# Side-chain choices in a minibinder for the DOMON domain of mouse DBH-like monooxygenase protein 1

Target sequence: GKYWLHWGRQGERLAFRLEVRTNGYVGFGFSPTGSMAAADIVVGGVAHGRPYLQDYFTNADRELEKDAQQDYHLDYAMENSTHTVIEFSRELHTCDVNDKSLTDSTVRVIWAYH

Starting minibinder, 84 residues: SRALREVVEKVEELRREKGENFEVMIIVEAERPDEELARRIREVLRRRFPNMKVTVKRRGRRIFVMVWNPDPNKRLQTFFFRIN

Computed backbone of the complex, before any changes:
Amino acid sequence: GKYWLHWGRQGERLAFRLEVRTNGYVGFGFSPTGSMAAADIVVGGVAHGRPYLQDYFTNADRELEKDAQQDYHLDYAMENSTHTVIEFSRELHTCDVNDKSLTDSTVRVIWAYH
Amino acid sequence: SRALREVVEKVEELRREKGENFEVMIIVEAERPDEELARRIREVLRRRFPNMKVTVKRRGRRIFVMVWNPDPNKRLQTFFFRIN
Repeated sequence: GKYWLHWGRQGERLAFRLEVRTNGYVGFGFSPTGSMAAADIVVGGVAHGRPYLQDYFTNADRELEKDAQQDYHLDYAMENSTHTVIEFSRELHTCDVNDKSLTDSTVRVIWAYH
Repeated sequence: SRALREVVEKVEELRREKGENFEVMIIVEAERPDEELARRIREVLRRRFPNMKVTVKRRGRRIFVMVWNPDPNKRLQTFFFRIN
């Protein structure tokens, strides 16, 4: 396929590796509804030789929250003639114990191509 | 505007390929994004896609555009694009 997502727990962090057959940027999201409603969305890639990663939050009406927090850390990114690879991570916090975005029933992959 | 044209073209392309069974977020990275551009994008998309819901919000140098089918009985394919 064109998209592979691998993820796992590394101590108190969740680590993600997204491999996409694209020369553009890639998008990824977590959602309890499986949609862009109430979703934690990550966009990343390589632009002008520089890795980047941005995260966004949407509410139930698919509107961006007023001040989205940066919860993800970009660990690695590369782009070649056919593929973009991004590795990123976030902390797992006990105050987010009701975090349903990481259960099998609520995890969704949202990706973009250019 | 080029940004407006590109946004509309992307949503029209999705409709041709998927009908109205999609949701999309388009991030516009423009050198001079302003509230007028965001307002025009919202207006044009709502007129061109009357069966779809549209939200448009500017945040700094980015304009976030979301278009989706509000029918709760449809399973939607999710798309994400960035326009420079």

The site on the target combines strand residues, including Phe28, Ile41, Val43, Tyr52 and Tyr56, with loops carrying Tyr25, Met36, Arg62, Leu64 and Trp111 through His114. All structures and outcomes here are predicted by a model, and none has been checked by experiment.

Each variant is compared with the baseline, the best design so far. The first baseline is the starting design, which has no reliable placement on the target.

## 1. Position 66

What does tyrosine in place of Met66 do in the binder's third strand?

Result: The variant comes out behind in the prediction and is dropped. Neither version docks convincingly, so there are no contacts to explain the difference.

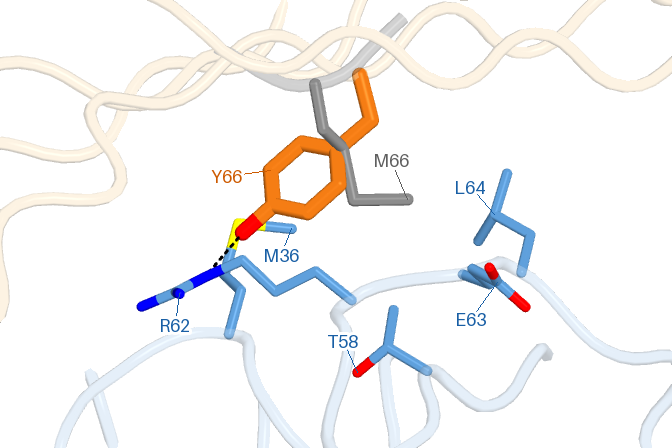
Tyrosine in place of Met66 near target Met36, Arg62 and Leu64, with the old side chain gray, the new one orange and target residues blue. Throughout, dashed lines are the polar contacts of just the one model drawn; the text follows the consensus of the predictions, so the two can differ.

## 2. Position 62

How does the binder fare with phenylalanine in place of its Arg62, on the same strand?

Result: Predicted affinity is higher, and Phe62 enters the baseline. The binder now adopts a credible pose, with the new ring against target Tyr25, Val43 and Tyr52. This aromatic and aliphatic patch probably suits a hydrophobic side chain better than a charged one, which is costly to take out of water.

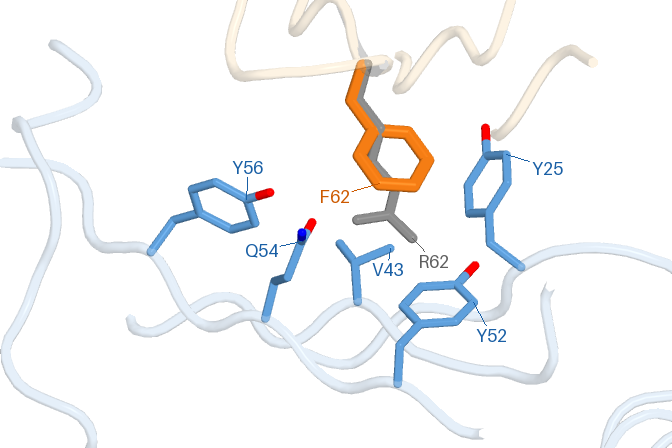
Phenylalanine in place of binder Arg62 near target Tyr25, Val43 and Tyr52, with the old binder laid onto the new pose.

## 3. Positions 59 and 78

What follows from lysine in place of Arg59, in the binder's second strand, and phenylalanine in place of Thr78, in its fourth?

Result: The predicted effect is negative, and neither replacement is kept. Lys59 still lies against target Tyr56 and Leu64 but lacks arginine's hydrogen bond to the Leu64 backbone. Binder position 78 trades target Ser35 for Met36 and Ile110. Binder Glu23 and Arg82 also lose hydrogen bonds to the target backbone. The bulky ring may shift the interface, but this variant alone cannot assign the blame.

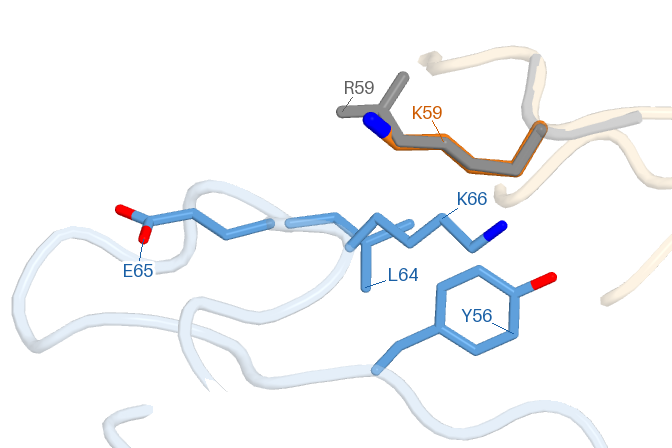
Lysine in place of Arg59, with target Tyr56, Leu64, Glu65 and Lys66.

## 4. Positions 59 and 62

What if the binder has tryptophan in place of Arg59 and tyrosine in place of Phe62?

Result: The pair is inferior by the score, so the baseline stands. Trp59 extends its packing to target Glu65 and Lys66 but gives up the charge and the bond to the Leu64 backbone. Tyr62 hydrogen-bonds to target Tyr52 instead of packing against it, and binder Arg61 loses its hold on that tyrosine. Either replacement could be responsible.

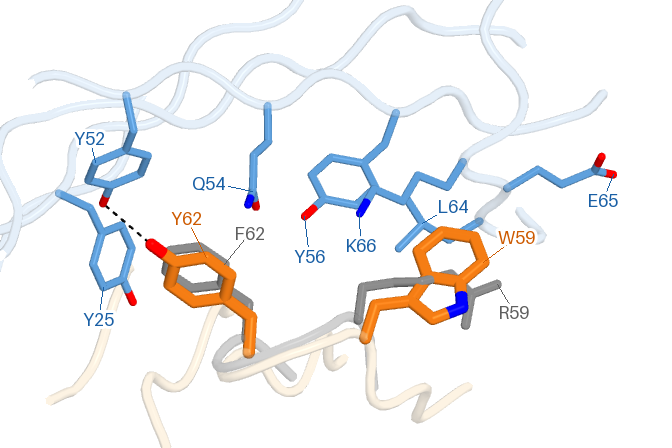
Tryptophan in place of Arg59 and tyrosine in place of Phe62, with target Tyr25, Tyr52, Tyr56 and Leu64.

## 5. Positions 66 and 79

How do isoleucine in place of Met66 and leucine in place of fourth-strand Phe79 affect the binder?

Result: The variant comes out slightly ahead in the prediction, and both replacements are carried forward. Ile66 keeps methionine's contact with target Met36 and adds target Arg62. Leu79 grazes target Met36 and Ile110, where phenylalanine had no consistent partner. Isoleucine's preference for strands may help, though the small gain belongs to the pair.

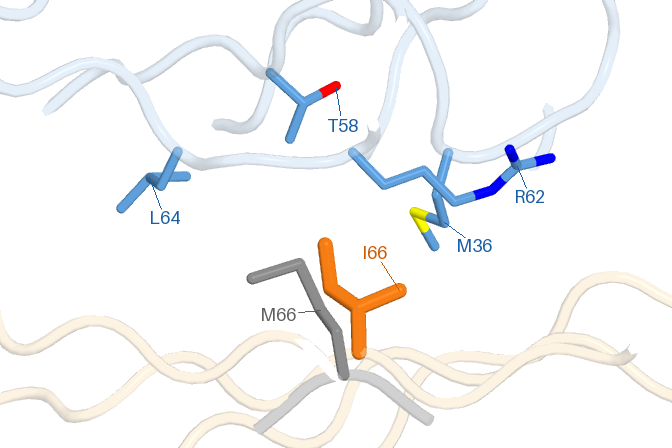
Isoleucine in place of Met66, with target Met36, Thr58, Arg62 and Leu64.

## 6. Positions 79 and 82

What happens with phenylalanine back in place of Leu79 and leucine in place of Arg82, both in the binder's fourth strand?

Result: Predicted affinity is far higher, making this the new baseline. Arg82 hydrogen-bonds to target Thr22 and the backbones of Asn23 and Tyr25. Leu82 gives up those bonds, nestles against target Tyr25, Val26, Ala112 and His114, and pairs backbone to backbone with Tyr113. Binder Phe80 also gains a backbone bond with Tyr113 and reaches target Phe28.

The smaller, nonpolar leucine plausibly lets the strand settle alongside the target. Phe79 only brushes target Met36, which points toward position 82, but the two replacements are not separated.

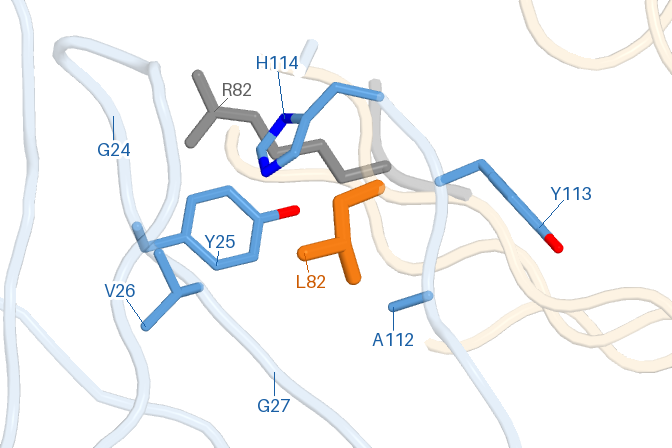
Leucine in place of Arg82, with target Tyr25, Val26, Ala112, Tyr113 and His114.

## 7. Position 61

What is the effect of leucine in place of Arg61, in a binder loop?

Result: This variant falls far behind in the prediction and is discarded. Arg61 both rests on target Tyr52 and hydrogen-bonds to it, whereas Leu61 finds no lasting contact. Binder Ile27 also loses its packing with target Tyr25. With the neighboring side chains unchanged, leucine seems to offer nothing in exchange for arginine's contacts.

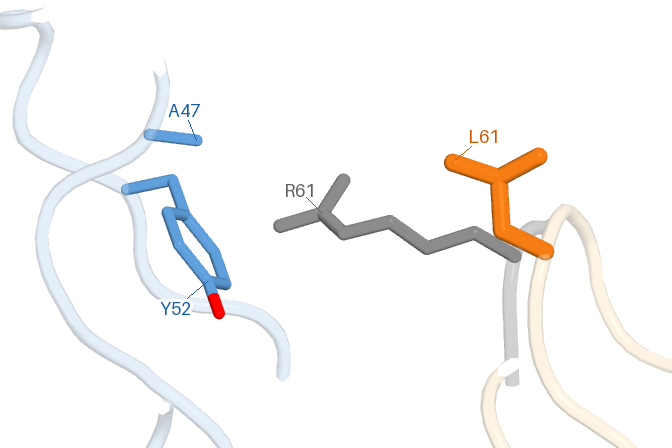
Leucine in place of Arg61, with target Ala47 and Tyr52.

## 8. Positions 82 and 83

How does the binder's fourth strand respond to lysine in place of Leu82 and valine in place of Ile83?

Result: Predicted affinity is lower, and the baseline is retained. Lys82 bonds to the backbones of target Asn23 and Tyr25, as arginine does, while losing Val26, Ala112 and the pairing with Tyr113. Val83 preserves the backbone hydrogen bond to target Tyr25. The return of a long, charged side chain at 82 is therefore the likelier cause, though it is not isolated.

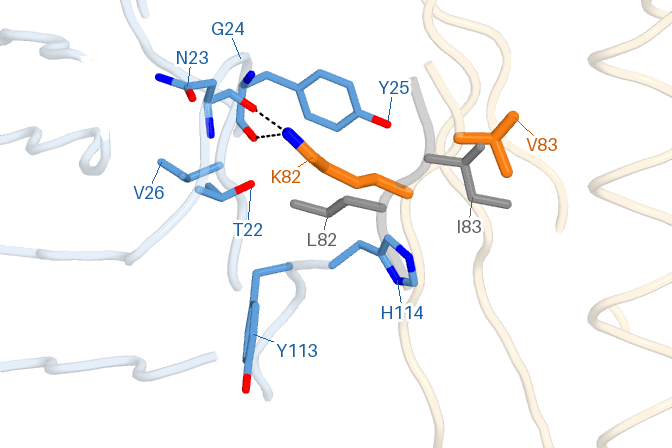
Lysine in place of Leu82 and valine in place of Ile83, with target Asn23, Tyr25, Val26 and Tyr113.

## 9. Position 57

What does tryptophan in place of Lys57 do in the binder's second strand?

Result: The prediction is essentially unchanged, and Lys57 stays. Lysine only skims target Leu64, while tryptophan lies against both Glu63 and Leu64. Elsewhere binder Arg61 loses its packing with target Tyr52. The changes may cancel, or the added contact may be worth little.

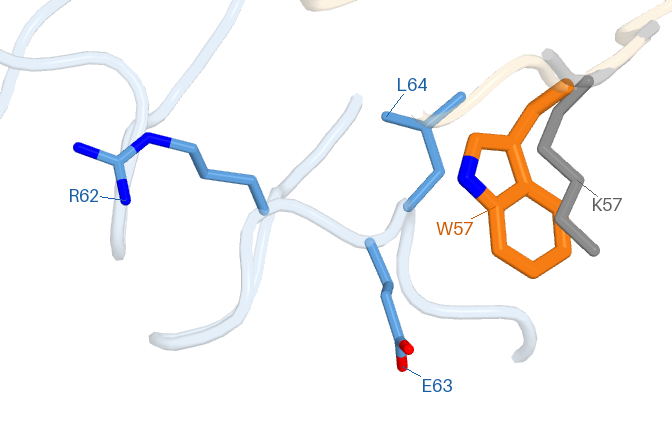
Tryptophan in place of Lys57, with target Arg62, Glu63 and Leu64.

## 10. Positions 29 and 64

What comes of tryptophan in place of Glu29, in the binder's first strand, with isoleucine in place of Phe64, in its third?

Result: The predicted effect is strongly negative, and both are rejected. Trp29 keeps contact with target Tyr25, adds a hydrogen bond to it and reaches Ala47. Ile64 meets target Tyr56 and Leu64, as phenylalanine does. However, binder Ile27 loses both its packing and its backbone bond with Tyr25, and binder Arg61 loses its bond to target Tyr52. The large indole may disturb its neighbors, or isoleucine may fill the ring's space poorly.

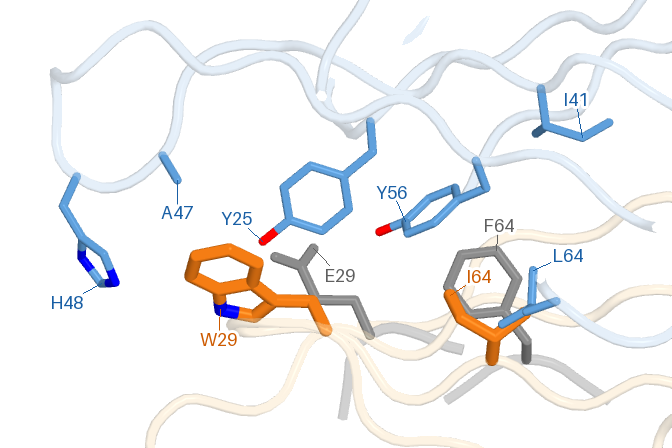
Tryptophan in place of Glu29 and isoleucine in place of Phe64, with target Tyr25, Ala47, Tyr56 and Leu64.

## 11. Position 25

How does asparagine in place of Met25, in the binder's first strand, compare?

Result: It is far inferior by the score, so methionine remains. Met25 touches target Met36 and Ile41, but asparagine reaches only Met36. A short polar amide probably leaves this hydrophobic spot underfilled.

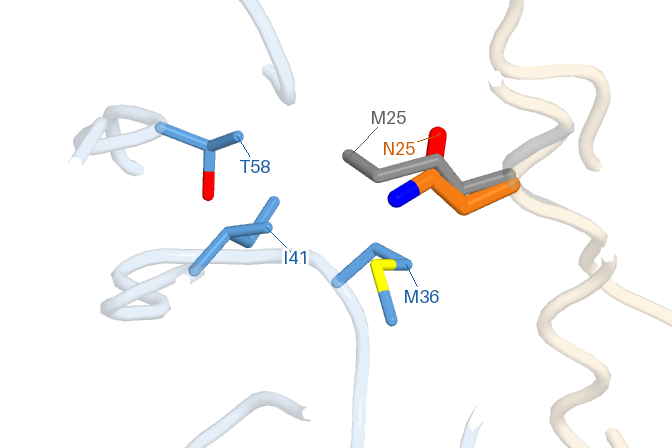
Asparagine in place of Met25, with target Met36, Ile41 and Thr58.

## 12. Positions 62 and 80

What if the binder carries valine in place of both Phe62 and Phe80?

Result: Predicted affinity is much lower, and both rings stay in the baseline. The variant no longer has a dependable pose. In the baseline, Phe62 covers target Tyr25, Val43 and Tyr52, while Phe80 sits among target Phe28, Met36, Ile41, Ile110, Trp111 and Ala112. Valine is hydrophobic but presumably too short for one or both places.

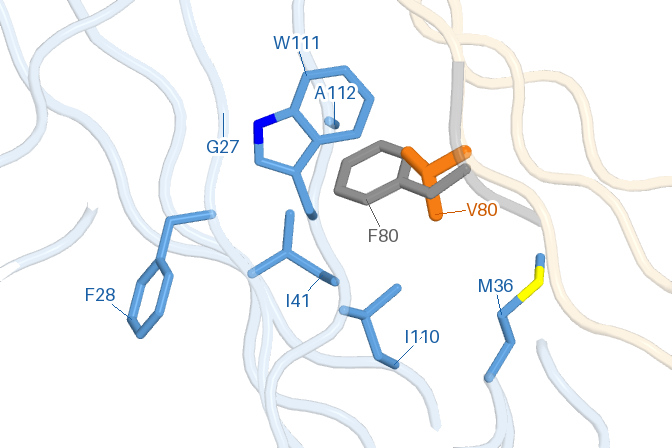
Valine in place of Phe80, with target Phe28, Met36, Ile41, Ile110, Trp111 and Ala112.

## 13. Position 81

What does aspartate in place of Phe81 do to the binder's fourth strand?

Result: The design comes out far behind in the prediction and is set aside. Phe81 leans on target Tyr113, whereas aspartate makes only glancing contact with Ala112. The flanking binder residues, Phe80 and Leu82, both lose their backbone bonds with Tyr113. Aspartate is charged and a poor strand former, so it probably undermines packing and pairing together.

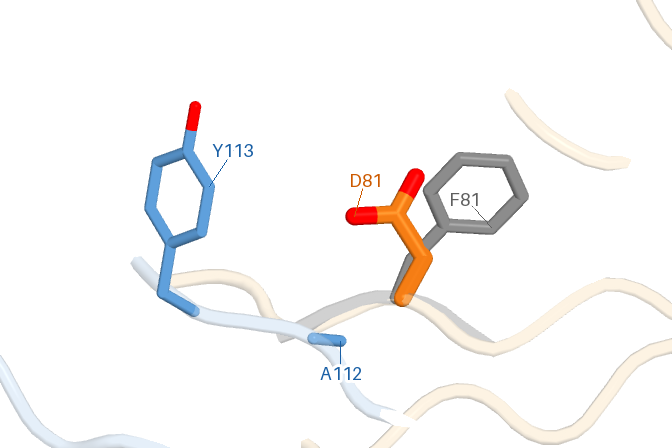
Aspartate in place of Phe81, with target Ala112 and Tyr113.

## 14. Position 59

How does the binder fare with methionine in place of Arg59?

Result: The predicted effect is large and negative, so Arg59 is kept. Methionine retains target Tyr56 and Leu64 and adds Glu65 and Lys66, but has neither the positive charge nor the bond to the Leu64 backbone. As in the tryptophan variant, broader packing brings no advantage, suggesting that a charged tip matters here.

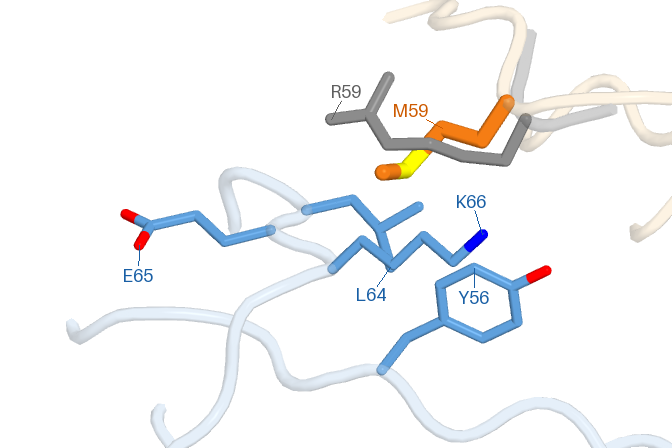
Methionine in place of Arg59, with target Tyr56, Leu64, Glu65 and Lys66.

## 15. Positions 61 and 62

What follows from valine in place of Arg61 together with leucine in place of Phe62 in the binder?

Result: The variant is about level by the score, and the baseline holds. Leu62 covers target Tyr25, Val43 and Tyr52 just as phenylalanine does, so a ring appears optional. Val61 gives up target Tyr52 but finds Tyr25. That contact, which Leu61 lacks in variant 7, may compensate, or Leu62 may do so. Arg61 is evidently replaceable in some settings.

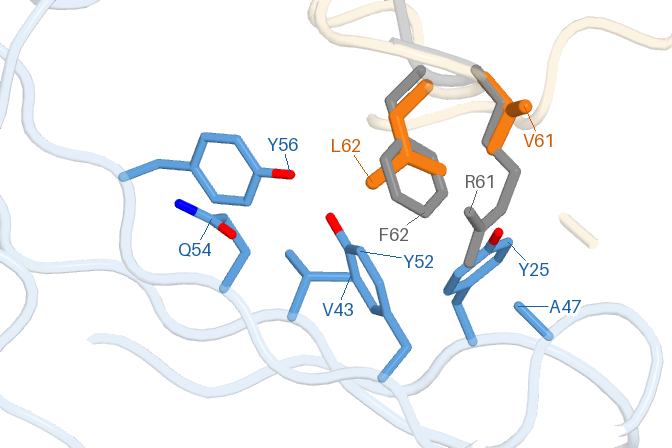
Valine in place of Arg61 and leucine in place of Phe62, with target Tyr25, Val43 and Tyr52.

## 16. Position 59

What does lysine in place of binder Arg59 do on its own?

Result: Predicted affinity is about the same, and arginine stays. Lysine keeps the packing against target Tyr56 and Leu64 without the backbone hydrogen bond. Set beside methionine, this suggests that positive charge matters more than that bond. It also implicates Phe78 in variant 3, although the baseline there differs.

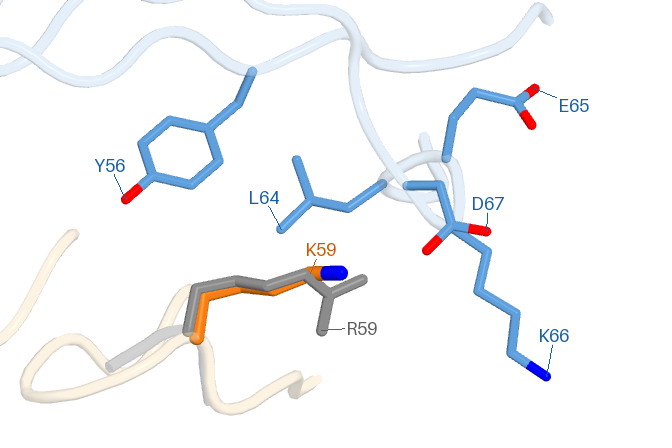
Lysine in place of Arg59, with target Tyr56, Leu64, Glu65, Lys66 and Asp67.

## The best design and what the target wants

The best design is variant 6: SRALREVVEKVEELRREKGENFEVMIIVEAERPDEELARRIREVLRRRFPNMKVTVKRRGRFIFVIVWNPDPNKRLQTFFFLIN

It differs from the start by phenylalanine in place of Arg62, isoleucine in place of Met66 and leucine in place of Arg82. Its predicted affinity is far higher than the starting design's, and its interface is modelled with moderate confidence.

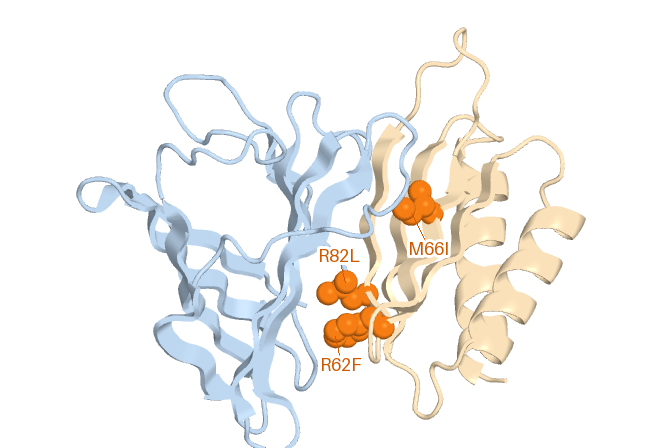
The whole final complex, with the target pale blue, the binder pale orange and side chains that differ from the start as orange spheres.

The predictions favor a hydrophobic fourth strand in the binder that pairs with the backbone of target Tyr113. Binder Phe80 fills the hollow around target Phe28, Ile41 and Ile110, Phe81 rests on target Tyr113, and Leu82 fits against target Val26 and Ala112. They also favor phenylalanine at binder position 62, against target Tyr25, Val43 and Tyr52, and a long nonpolar side chain at binder position 25 that reaches target Ile41.

Around that core, binder position 59 does best with arginine or lysine beside target Tyr56 and Leu64. Binder Arg61 serves well against target Tyr52, although Val61 combined with Leu62 does about equally well.

In the binder, the predictions argue against charge at 62, 81 or 82, a short polar residue at 25, a neutral one at 59, and leucine alone at 61. Paired replacements also caution against a bulky ring at 78, valine at both 62 and 80, and Trp29 with Ile64. Extra contact alone is no sign of improvement, especially when existing packing or backbone hydrogen bonds are lost in exchange.